The target was an ASCH domain-containing protein from the Terrabacteria group, possibly a single domain of it.

Target sequence: MFALNFYNELYGDALRKGRKSATIRLGDKSGKYQSGQLVWVTLGQRFGRRYKLFTAILDMVEVKPIRDLTPRDIQRENPEFRTKEEVITLLSRVYDRPISEDSLITIIYFSPVDEYGLDGI

Starting nanobody, numbered sequentially along the chain: QVQLVESGGGLVQAGGSLRLSCVVSGSIEDPNREGWYRQAPGKQRELVAAITSDNDTAYVDSVKGRFTISKDNAKKTVYLQMNSLKPEDTADYFCNLVEFYGGRRSVWGQGTQVTVSS

All structures and outcomes here came from computational prediction, and none was measured in an experiment.

The first design carried F100W in the binder's CDR3. F100 had packed against target D59 and made a backbone hydrogen bond to target R76. The modelled interface improved, and this design became the parent. W100 lay against target S21 and R76, probably because the larger indole could cover more of that surface.

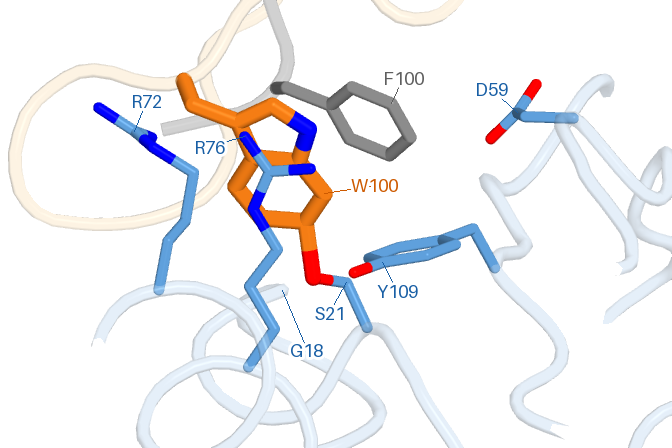
F100W near target D59, R72, R76 and Y109, with the old side chain in gray, the new one in orange and target residues in blue. These views use one predicted model apiece and draw its polar contacts as dashes; some don't hold up in repeat predictions, and the text doesn't count them.

D56P changed a CDR2 aspartate that both touched and hydrogen-bonded to target S35. The design ranked lower than the parent. Proline kept the contact but not the bond, and its ring may also have restricted the loop's backbone unfavorably.

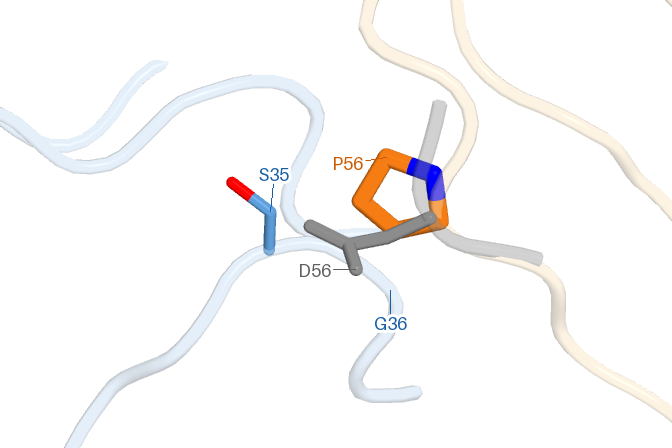
D56P beside target S35 and G36.

Also in CDR2, D54E lengthened a side chain that only grazed target S35, D59, M60 and V61. The modelled interface deteriorated sharply, with no reliable binding pose. The extra methylene may have brought the negative charge too close to target D59.

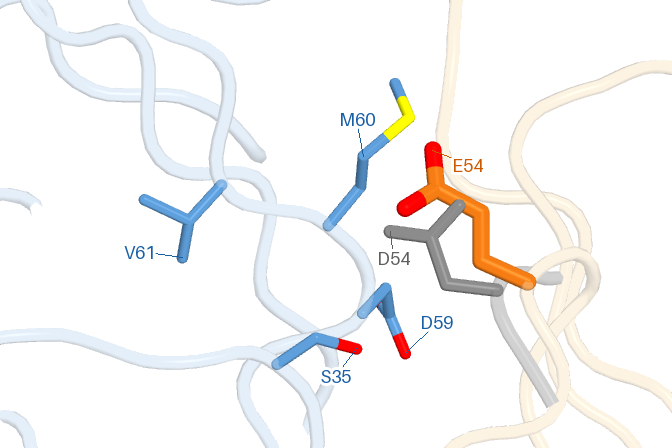
D54E laid onto the parent's pose, near target S35, D59, M60 and V61.

G103L+R104G altered adjacent CDR3 positions. G103 had brushed target G18, while R104 rested against target G18 and P112. This pair ranked far lower, and the model could not place the binder with confidence. Crowding by leucine or loss of the arginine's contacts could each have been responsible.

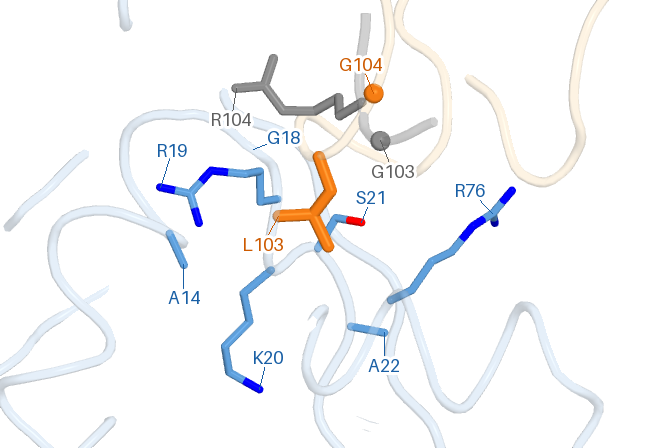
G103L+R104G laid onto the parent's pose, near target G18, R19, K20 and S21.

In CDR1, R33T replaced an arginine that packed on target I57, formed a salt bridge with D59, and hydrogen-bonded to S111 and the backbone of P112. A large deterioration followed, leaving no dependable pose. Threonine is short and neutral, so it presumably could not connect these partners as a long, charged side chain with several hydrogen-bond donors had.

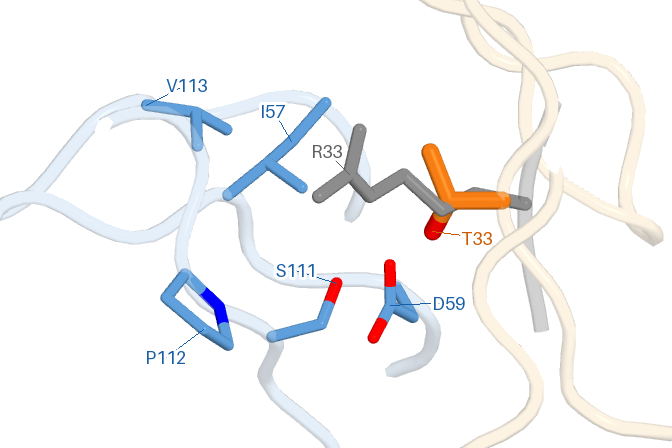
R33T laid onto the parent's pose, near target I57, D59, S111 and P112.

N32A+D54Q+R105Q placed one mutation in each CDR. N32 and R105 had no consistent target contacts, and D54 sat at the edge of target S35 and D59 through V61. The design ranked higher and became the parent. A32 packed on target D59, while Q54 lay against target S35 and M60 and hydrogen-bonded to the V61 backbone. Q105 remained uninvolved. Binder S53 also gained a hydrogen bond to the target D59 backbone, and W100 reached target Y109. Glutamine offers glutamate's length without its charge, which plausibly suited this acidic neighborhood, although no single mutation could be credited.

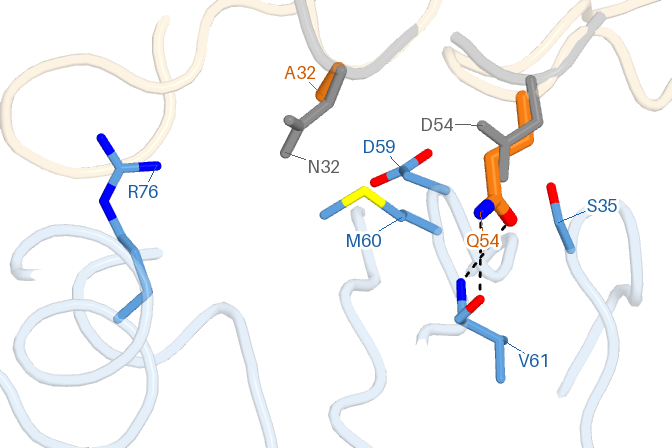
N32A and D54Q near target S35, D59, M60 and V61.

A58V enlarged a CDR2 alanine that touched target L38. The modelled interface improved, and valine was carried forward. V58 contacted target G36, L38 and I57, suggesting that its two added methyl groups filled out a hydrophobic patch. Binder T52 lost its contact with target I57, while R33 gained a hydrogen bond to the target S111 backbone.

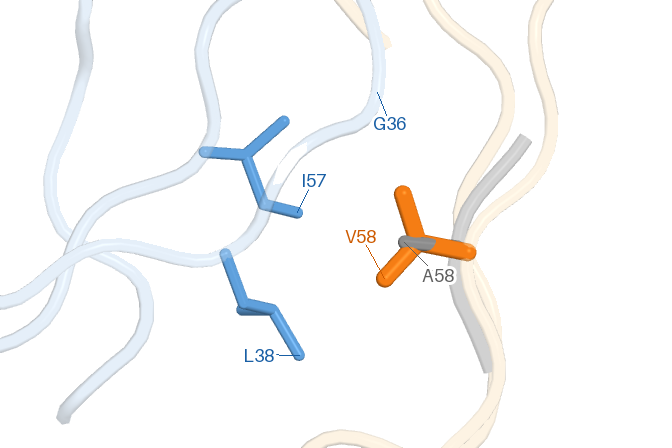
A58V beside target G36, L38 and I57.

S53T added a methyl group to the CDR2 serine that hydrogen-bonded to the backbone of target D59. It ranked below the parent. Threonine kept that bond, so the contacts did not explain the decline.

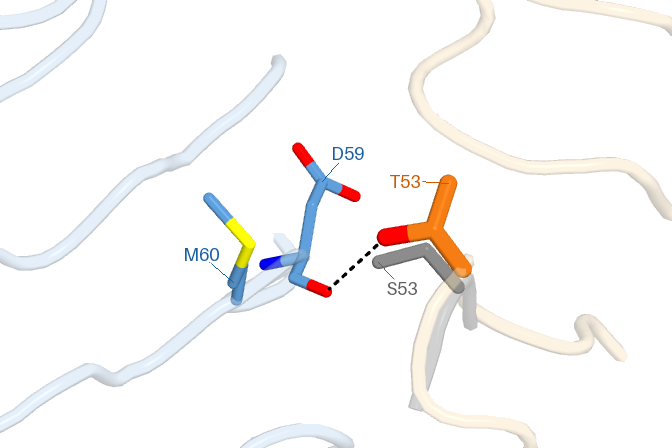
S53T beside target D59 and M60.

In D56R+Y101G, the residues replaced were the CDR2 aspartate bonded to target S35 and a CDR3 tyrosine that scarcely met target R76. The combination ranked higher and became the parent. R56 packed on target S35 without the hydrogen bond, showing that bond to be dispensable here, and G101 stayed marginal to target R76. The pose shifted, giving binder E29 a salt bridge with target R72 and taking binder W108 off target L118. The gain may have come from this repositioning, but the two mutations' contributions could not be separated.

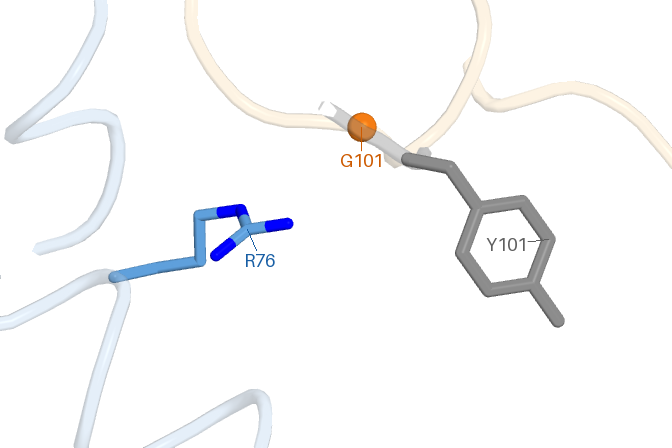
Y101G near target R76.

A32P+A50F+S53R changed one CDR1 and two CDR2 positions. A32 had rested on target D59, A50 lightly touched target I57, and S53 bonded to the target D59 backbone. The modelled interface deteriorated greatly. P32 made no stable contact, F50 packed on target G36 and I57, and R53 traded the hydrogen bond for contact with target M60. The pose moved, pulling binder V58 off target L38 and I57 and binder L47 off target V113. New contacts, including a salt bridge from binder D30 to target R72, did not compensate. The bulkier residues may have displaced a close-fitting surface.

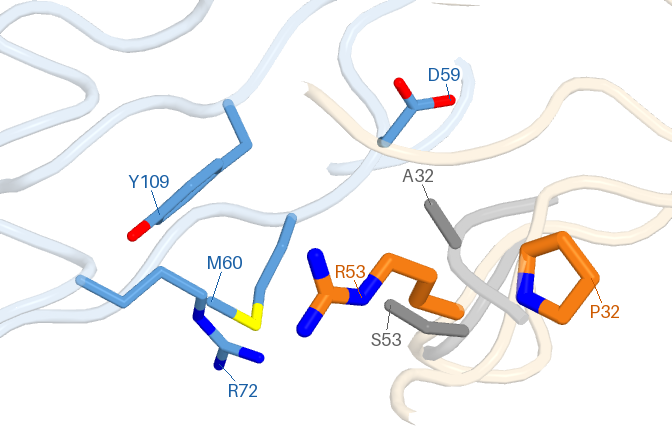
A32P and S53R near target D59, M60, R72 and Y109.

W100Y replaced the CDR3 tryptophan, which by now packed on target M60, R72 and Y109 and made a backbone hydrogen bond to R76. The design ranked lower. Tyrosine kept everything except the contact with target M60, suggesting that a single ring was too small to span the site.

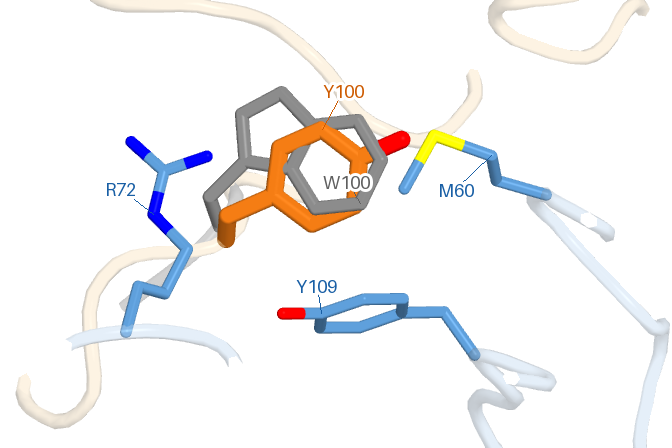
W100Y among target M60, R72 and Y109.

R104Q changed a CDR3 arginine that lay against target K17 in this parent. The modelled interface deteriorated. Q104 had no lasting target contact, perhaps because it lacked arginine's reach.

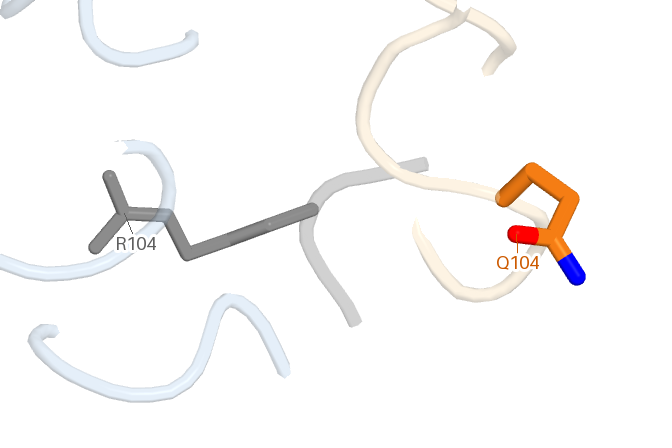
R104Q, with the parent laid onto the new pose and no target residue close enough to draw.

R33M returned to the CDR1 arginine that engaged target I57, D59, S111 and P112. This design ranked far below the parent. The binder adopted a different pose, in which M33 touched only target V113. Methionine is long and flexible but has neither the charge nor the hydrogen-bond donors, so length alone appeared insufficient.

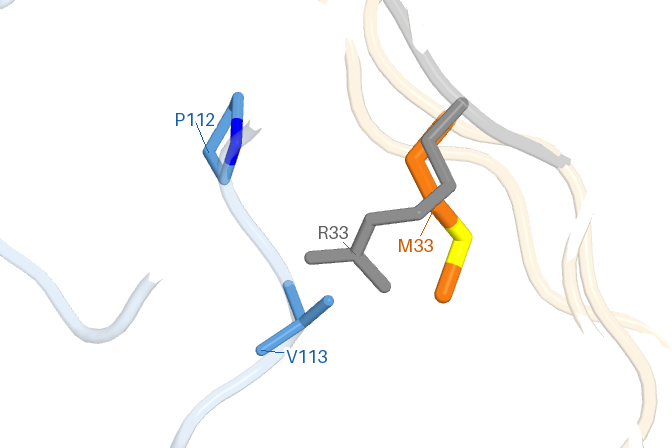
R33M near target P112 and V113, with the parent laid onto the new pose.

V58P+G103T combined mutations in CDR2 and CDR3. V58 had covered target G36, L38 and I57, whereas G103 only skimmed target K17, G18 and R19. The result was a lower rank. P58 retained just target G36, T103 stayed peripheral, and a shift in pose broke the salt bridge between binder E29 and target R72. Lost hydrophobic packing was a plausible cause, though the proline was not tested alone.

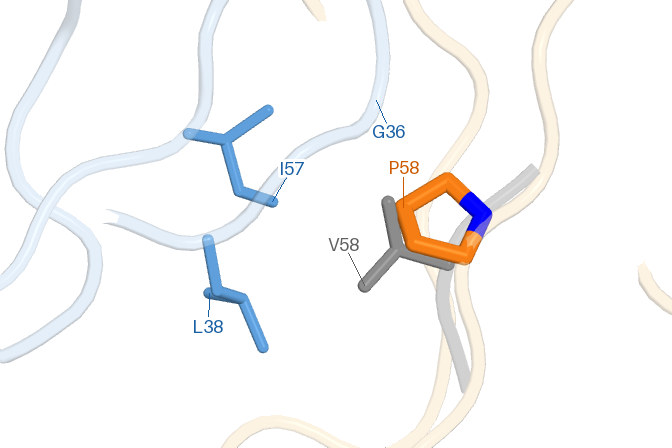
V58P beside target G36, L38 and I57.

R56E+V58L+W100K altered three contact points: R56 on target S35, V58 on target G36, L38 and I57, and W100 on target M60, R72 and Y109. The modelled interface deteriorated markedly. E56 still touched target S35, and L58 kept target L38 and I57 but lost G36. K100 preserved the backbone bond to target R76 but gave up the aromatic packing and put a positive charge near target R72. That exchange seemed the likeliest cause, although the other mutations may have contributed.

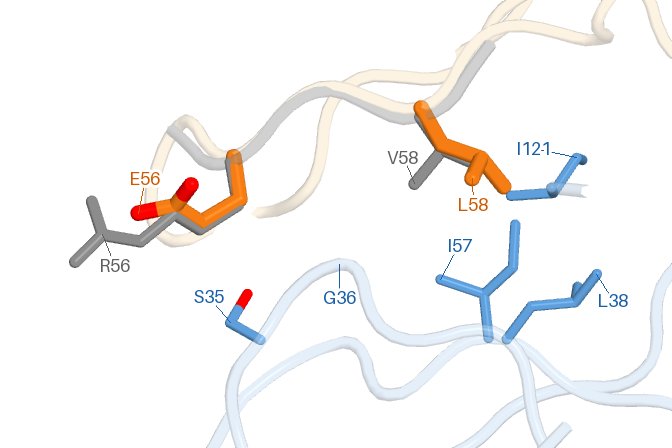
R56E and V58L near target S35, G36, L38 and I57.

A32G+W100Y trimmed the CDR1 alanine resting on target D59 and the tryptophan spanning target M60, R72 and Y109. It ranked lower than the parent. G32 hardly reached target D59, and Y100 this time held target M60 and Y109 but lost R72. Binder D30 replaced E29 as the salt-bridge partner of target R72. Tyrosine again covered only two of tryptophan's three packing partners, and since it had ranked lower alone, the effect of glycine was unclear.

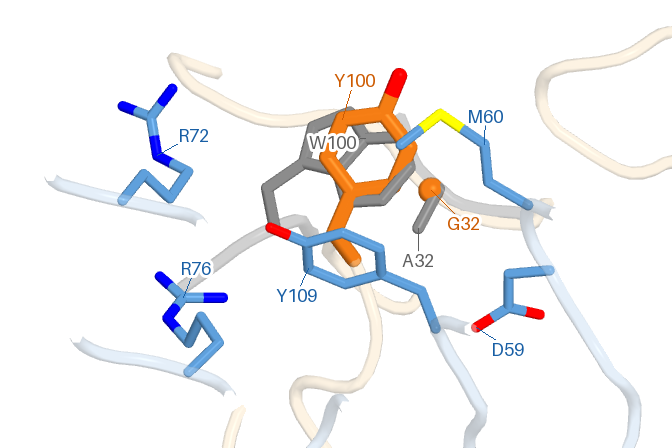
A32G+W100Y near target D59, M60, R72, R76 and Y109.

R33Q put an amide in place of the arginine that paired with target D59, packed on I57, and bonded to S111 and P112. The rank fell steeply, and no trustworthy pose emerged. Glutamine can donate hydrogen bonds but is shorter and uncharged. Together with threonine and methionine, it suggested that this site needed reach, charge and donors in the same side chain.

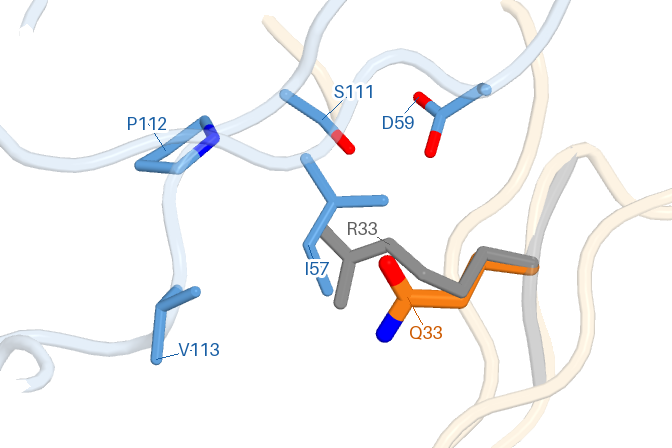
R33Q laid onto the parent's pose, near target I57, D59, S111 and P112.

The best design overall carried N32A+D54Q+D56R+A58V+F100W+Y101G+R105Q. It ranked far higher than the starting nanobody, and its interface was predicted with confidence.

Final sequence: QVQLVESGGGLVQAGGSLRLSCVVSGSIEDPAREGWYRQAPGKQRELVAAITSQNRTVYVDSVKGRFTISKDNAKKTVYLQMNSLKPEDTADYFCNLVEWGGGRQSVWGQGTQVTVSS

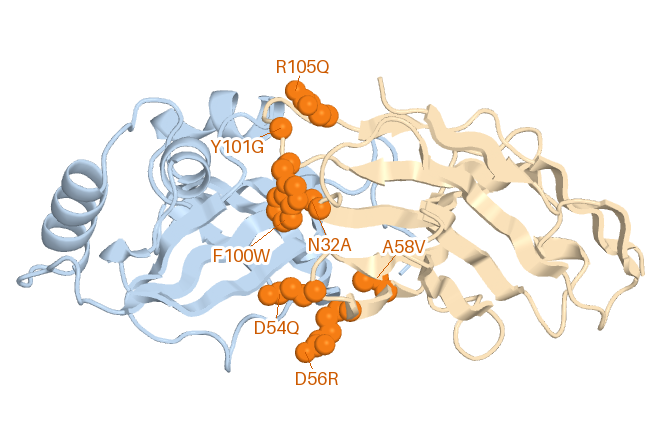
The final complex, with the target in pale blue, the binder in pale orange and side chains that differ from the start as orange spheres.

Against this target, the predictions favored above all an arginine at binder position 33, engaging target I57, D59, S111 and P112. They also favored tryptophan at 100 to span target M60, R72 and Y109, valine at 58 on target G36, L38 and I57, and arginine at 104 against target K17. Near target D59 through V61, the preferred set was a small alanine at 32, serine at 53 and a neutral glutamine at 54, though the alanine and glutamine were never tested singly. Binder Y37 and L47 on target V113, T52 and R56 on target S35, and E29 paired with target R72 completed the interface.

The predictions disfavored every replacement tried for R33, glutamate at 54, threonine at 53, proline at 56 and a smaller ring at 100. With less certainty, because the mutations came in groups, they also argued against proline at 32 or 58, bulky residues at 50 and 53, and a positive charge at 100 beside target R72.